Researcher: The target is a DUF1036 domain-containing protein from Rhodobacterales.

Its sequence is: MKSLSDCHARSRVALRRSAFRGLAAALALWLASPAEARFQVCNQTFDVVNLAIGQWDYDAWETSGWWTIGPNQCADVIEDDLTARFVYVYARDVFNKTMVSGTTEMCIDPGEFRIRGHEDCLLRGYLSAPFFEIDTRRSERWTFYIQTR

The starting design, a 94-residue minibinder, is: MSEKEFIEASFDFYEDLIDIVEEGLDPQYFLMELTKFINYHPELIKESKNKEIKKLIYKTVKEFYEYFKKQMNEKEKKVFKKLFKRLKKLLFGQ

This is the structural model for those sequences.
């Protein structure tokens, strides 16, 4: 009788552990909402906006683009943890009219891009654009709003 | 094979420069295309035996610089001088 009882008891314990792990996994999935973006850009204009960003990546600034953001739409631009206090943004409309700019020269390309380093853009075959500096103040999340001047 | 590639790259480069002028794009686009041509094709340019296309490239780049020069700031002019020196070395071995 020992082996039948042991098999039965093991099956019930395994079922309870499996059911409990299943409930815990289901609860974890329910509680683990999709991670919200760490950096979001919202277009509060009537124009379609093309956005580029600059982030610090290990030992250099890295620029990437383009996010196309329609009127009254938002884009989740950085989903991972922010790597630095400062984030840089540059934006144009579809006619290449500047929407957002600043004083920090960084590299862009007319097509979709990811460019490492911010120096010597022209000699490296890129364009140079004046990015706007955003001080996130080490916030966990940041929303940047593009507005008409 | 590599000579065919050089001719095709040179033609593409010329067409891109024409498009920049026709679209009214600023001088940074001229410098961008010149840099891309030099950086993507240095062995193709250097090793080509097509002296006539090499001379045409040289003349074309000079002519487009004279077109854009008035629109360039001093930093852009300095960048052009560096790129043109590199191009001359590739085209003519100096």
């Amino acid at each position: 009788m020992k082996s039948l009882s042991d098999c039965h008891a093991r099956s019930r314990v395994a079922l309870r552990r499996s059911a409990f792990r299943g409930l815990a996994a289901a609860l974890a999935l329910w509680l683990a909402s999709p991670a919200e973006a760490r950096f979001q850009v919202c277009n509060q204009t009537f124009d379609v906006v093309n956005l580029a960003i600059g982030q610090w990546d290990y030992d250099a600034w890295e620029t990437s683009g383009w996010w196309t953001i329609g009127p009254n739409q938002c884009a989740d631009v950085i989903e991972d943890d922010l790597t630095a206090r400062f984030v840089y943004v540059y934006a144009r409309d579809v006619f290449n009219k500047t929407m957002v700019s600043g004083t920090t020269e960084m590299c862009i390309d007319p097509g979709e891009f990811r460019i490492r380093g911010h120096e010597d853009c022209l000699l490296r075959g890129y364009l140079s654009a004046p990015f706007f500096e955003i001080d996130t103040r080490r916030s966990e999340r940041w929303t940047f709003y593009i507005q008409t001047r | 094979m590599s000579e065919k590639e050089f001719i095709e790259a040179s033609f593409d480069f010329y067409e891109d420069l024409i498009d920049i002028v026709e679209e009214g794009l600023d001088p940074q686009y001229f410098l961008m295309e010149l840099t891309k041509f030099i950086n993507y094709h240095p062995e193709l340019i250097k090793e080509s035996k097509n002296k006539e296309i090499k001379k045409l490239i040289y003349k074309t780049v000079k002519e487009f610089y004279e077109y854009f020069k008035k629109q360039m700031n001093e930093k852009e002019k300095k960048v052009f001088k560096k790129l043109f020196k590199r191009l001359k070395k590739l085209l003519f071995g100096q």

Where do they meet?

Modeller: The site centres on the target's helical Leu122, Leu123 and Arg124, loop residues Gly125 and Tyr126, and strand residues Leu127 and Ser128, with Arg92, Asp109 and Pro110 alongside. The binder faces it with helices 2 and 4. All structures and changes in binding here come from computation, not measurement.

Researcher: The first mutant combines Q28I and K36R in helix 2. Gln28 touches target Leu122 and hydrogen-bonds to the Ser128 backbone, while Lys36 forms a salt bridge with target Asp109. What happens?

Modeller: It ranks far worse, with no reliable placement on the target. Isoleucine cannot make glutamine's side-chain hydrogen bond, which may matter, but this pair alone cannot separate the replacements.

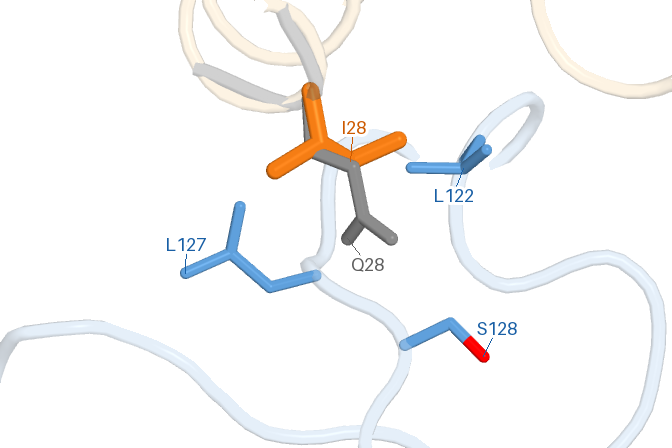
Q28I overlaid on the earlier pose, with the old side chain gray, the new one orange, and target Leu122, Leu127 and Ser128 blue. Throughout, dashed lines are the polar contacts of just the one model drawn; the text follows the consensus of the predictions, so the two can differ.

Researcher: What about E47N? Glu47, in helix 2, has no lasting contact with the target.

Modeller: Predicted binding is essentially unchanged. Asn47 also stays out of the interface, and the starting design stands.

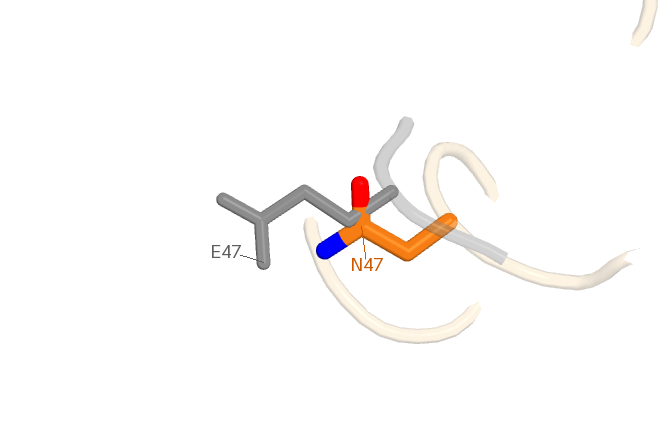
E47N, with no target residue near enough to draw.

Researcher: And K51E, reversing a charge in helix 3 at a position without stable target contacts?

Modeller: It ranks about the same and is not kept. The glutamate finds no partner either, so this charge probably matters little.

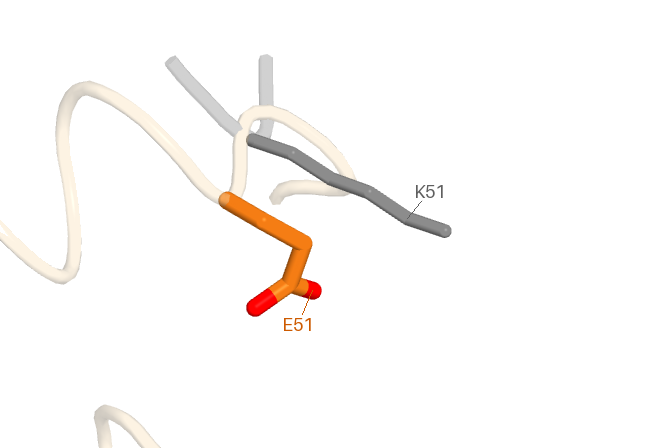
K51E, with no target residue in drawing range.

Researcher: E33L replaces a helix 2 glutamate that also lacks a steady target partner. How does it fare?

Modeller: It is predicted to improve binding and becomes the best design so far. Leu33 makes no persistent contact itself, but binder Lys36 gains a hydrogen bond to the target's Gly125 backbone. Perhaps removing a negative charge one helical turn away frees the lysine to face the target.

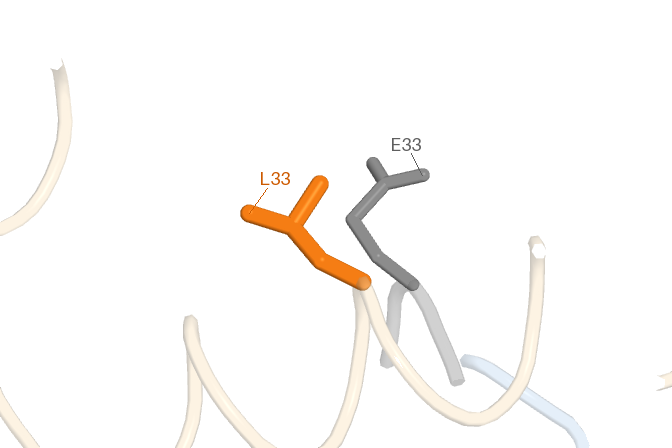
E33L, with no target residue close enough to show.

Researcher: On that background come L31Y and K82R. Leu31 in helix 2 grazes target Leu122, and Lys82 in helix 4 rests against target Leu123.

Modeller: The modelled interaction gets far weaker, and no dependable pose emerges. Either larger side chain might disturb the fit around those leucines. Both are dropped.

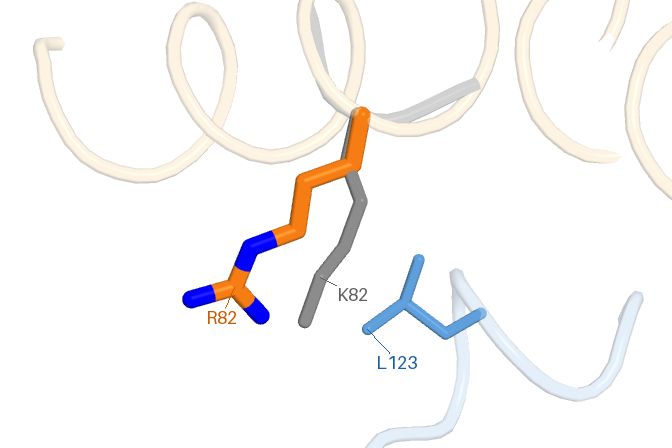
K82R overlaid on the earlier pose, beside target Leu123.

Researcher: What of F11Y in helix 1 with F64H in helix 3? Neither phenylalanine steadily touches the target.

Modeller: The mutant is about level with the best design so far and is set aside. Both new rings remain outside the interface, which may be why their added polarity is tolerated.

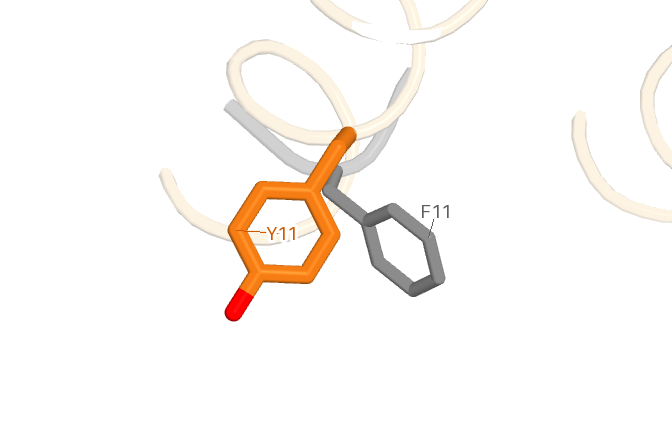
F11Y, with no target residue near enough to appear.

Researcher: Suppose L31Y comes alone, replacing the leucine that brushes target Leu122?

Modeller: It is predicted to bind far more weakly, again without a trustworthy pose, so this replacement does harm without K82R. Tyrosine's large, polar-tipped ring probably cannot fit there.

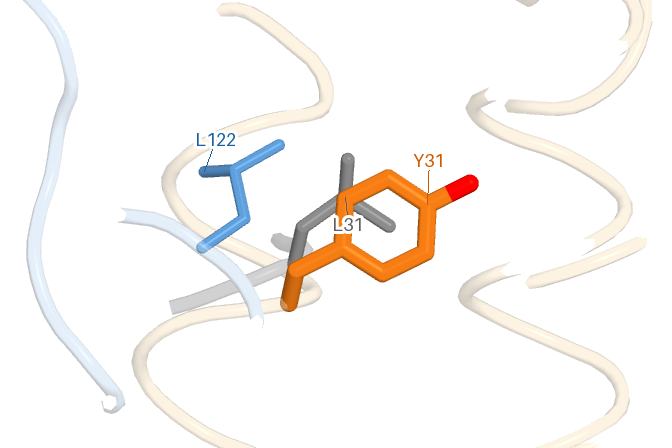
L31Y beside target Leu122.

Researcher: Next are T35A and K62L. Thr35, in helix 2, currently hydrogen-bonds to the target's Leu122 backbone and touches Leu123 and Gly125. Lys62, in helix 3, has no regular target contact.

Modeller: This mutant is far superior by the score, so both replacements join E33L in the best design so far. Ala35 only skims target residues Leu122 through Gly125, and Leu62 stays off the interface. However, binder Met32 now also reaches target Gly125 and Tyr126, and binder Asn39 hydrogen-bonds to the target's Leu123 backbone. A smaller residue at 35 plausibly lets the helix settle closer, outweighing the lost bond, though neither replacement is isolated.

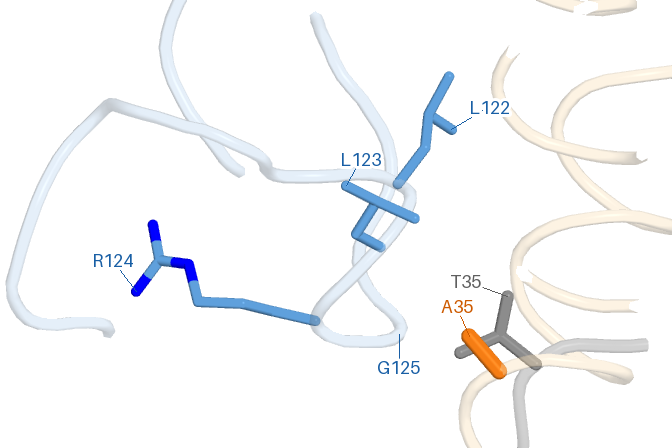
T35A with target Leu122, Leu123, Arg124 and Gly125.

Researcher: Met32 in helix 2 now lies against target Pro110, Gly125, Tyr126 and Leu127. What does M32Q do?

Modeller: It is predicted to impair binding greatly. Gln32 hydrogen-bonds to target Asp109 and the Gly125 backbone and still touches Gly125 through Leu127, but leaves Pro110. Binder Lys36 also loses its bond to Gly125. The amide may compete with that lysine, and burying it means giving up favorable bonds to water. Methionine stays.

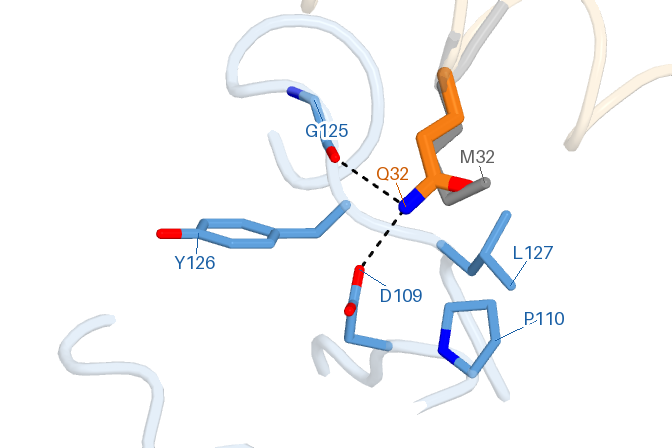
M32Q among target Asp109, Pro110, Gly125, Tyr126 and Leu127.

Researcher: And L31I, now that Leu31 sits against target Leu122?

Modeller: The ranking hardly moves, and leucine is retained. Ile31 keeps that contact, suggesting that a similarly sized aliphatic side chain fits where tyrosine does not.

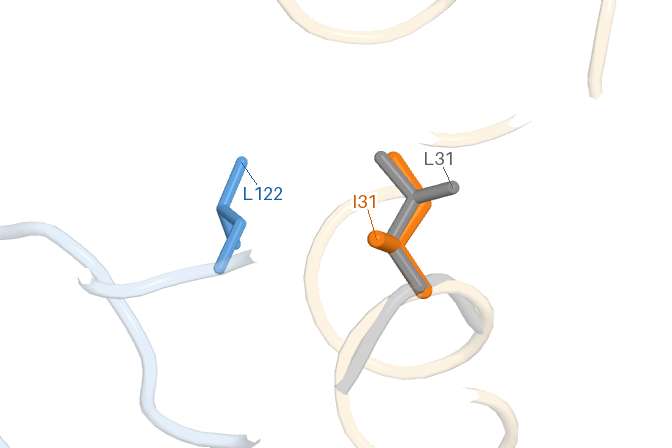
L31I next to target Leu122.

Researcher: How about M32F with K82Y? Met32 covers target Pro110 and Gly125 through Leu127, while Lys82 meets target Leu123.

Modeller: The pair is far inferior by the score and is discarded. The rings preserve those contacts, Phe32 adds target Asp109, and binder Gln28 reaches target Leu127. Yet binder Lys36 loses both its hydrogen bond and its packing with target Gly125. A rigid ring at 32 may push it aside, although K82Y could contribute.

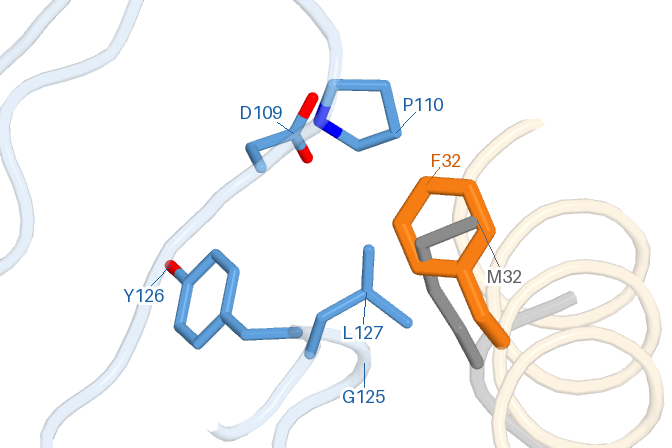
M32F with target Asp109, Pro110, Gly125, Tyr126 and Leu127.

Researcher: What about K36R alone? Lys36 pairs with target Asp109, touches Gly125 and bonds to its backbone.

Modeller: The modelled interaction is about as strong, so lysine stays. Arg36 preserves all those contacts, and binder Tyr29 gains one with target Pro110. Either long, positive side chain seems suitable. That points toward Q28I as the first mutant's problem, though the background differs.

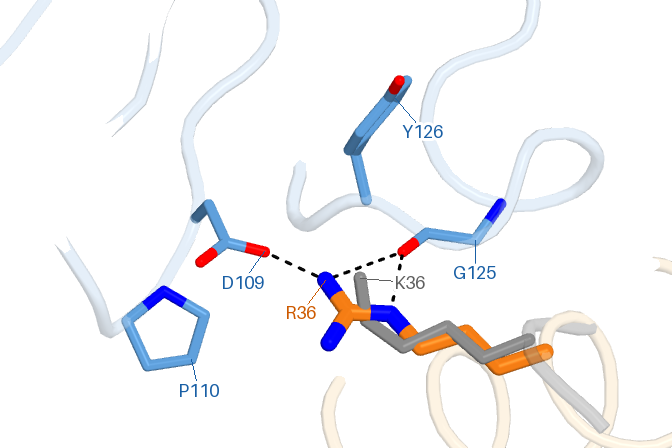
K36R near target Asp109, Pro110, Gly125 and Tyr126.

Researcher: M32A with K36L changes both the methionine over target Pro110 and Gly125 through Leu127, and the lysine linking target Asp109 and Gly125. The result?

Modeller: It ranks worse and is not carried forward. The binder shifts, with Ala32 and Leu36 both touching target Leu4 and Gly125, and Ala35 settling against target Leu123. Losing the salt bridge and methionine's reach probably loosens the original arrangement, with the new contacts compensating only partly.

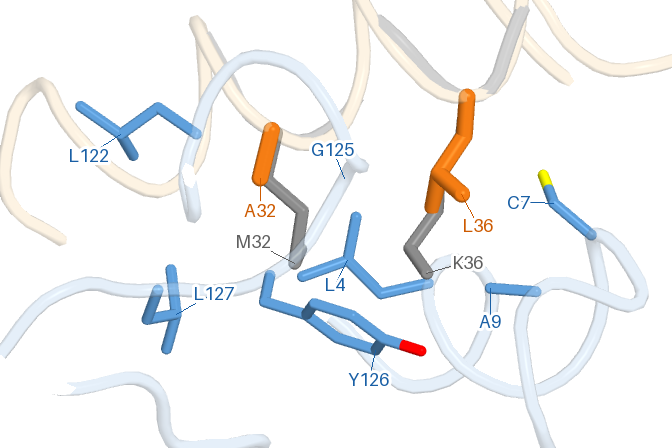
M32A and K36L, with the old binder overlaid on the new pose, near target Leu4, Cys7, Ala9, Leu122, Gly125, Tyr126 and Leu127.

Researcher: And Q28W with R86F? Gln28 touches target Leu122 and bonds to the Ser128 backbone, while Arg86 in helix 4 just grazes target Leu123.

Modeller: Predicted binding is far weaker, with no convincing pose, so neither is kept. Tryptophan, like isoleucine, removes the amide that bonds to Ser128. That is a plausible shared cause, but R86F may also matter.

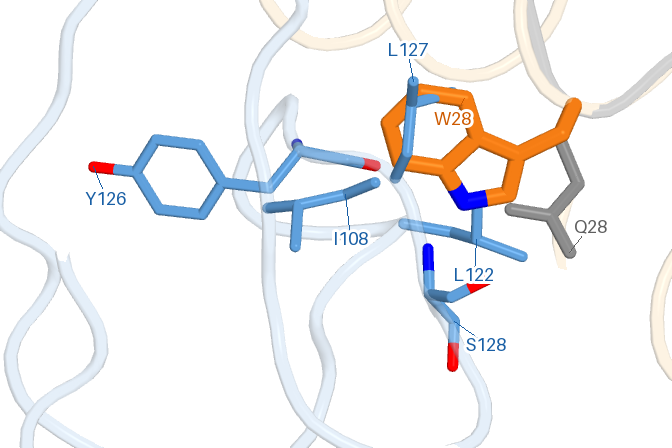
Q28W overlaid on the earlier pose, with target Ile108, Leu122, Tyr126, Leu127 and Ser128.

Researcher: What follows from L44D in helix 2 with F64H in helix 3? Neither original residue holds a contact with the target.

Modeller: There is no appreciable change in rank, and neither is adopted. Asp44 and His64 likewise make no stable contact, which probably explains it.

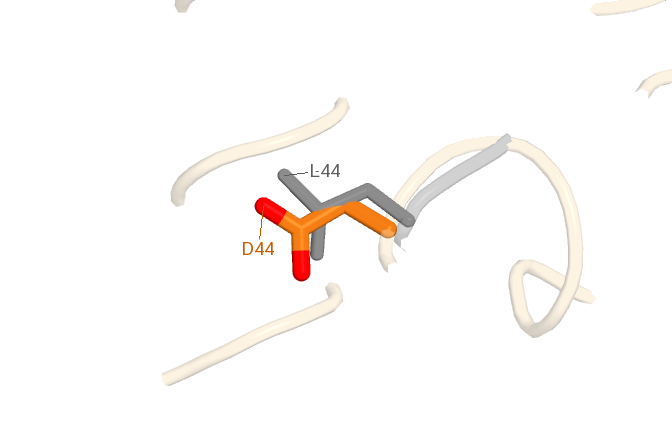
L44D, with no target residue close enough to include.

Researcher: Which design is best overall?

Modeller: The one carrying E33L, T35A and K62L. It is predicted to bind far more tightly than the start, with a confidently modelled interface.

Its sequence is: MSEKEFIEASFDFYEDLIDIVEEGLDPQYFLMLLAKFINYHPELIKESKNKEIKKLIYKTVLEFYEYFKKQMNEKEKKVFKKLFKRLKKLLFGQ

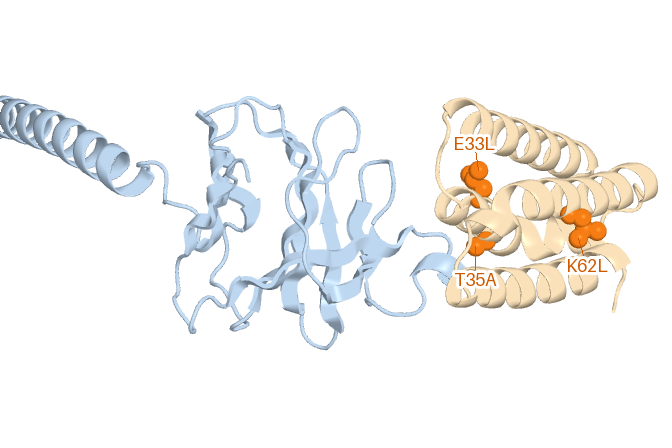
The final complex, with the target pale blue, the binder pale orange, and the E33L, T35A and K62L side chains as orange spheres.

Researcher: So what does this target want from a binder?

Modeller: The predictions favor a close-fitting helix 2 that combines nonpolar packing with hydrogen bonds to the target backbone. On the binder, that means Gln28 bonding to Ser128, Asn39 bonding to Leu123, and lysine or arginine at 36 linking Asp109 and Gly125. For packing, they favor leucine or isoleucine at 31 against target Leu122, and flexible Met32 across target Pro110 and Gly125 through Leu127. Binder Tyr29 covers target Leu127, while Val79, Lys82 and Leu83 in helix 4 gather around target Leu123.

Leucine is favored over glutamate at binder position 33, apparently indirectly, and a small Ala35 is favored, at least alongside Leu62. The predictions argue against tyrosine at 31 and glutamine at 32. Less certainly, since the replacements come in pairs, they also discourage replacing Gln28, making position 32 aromatic or tiny, and removing the positive charge at 36.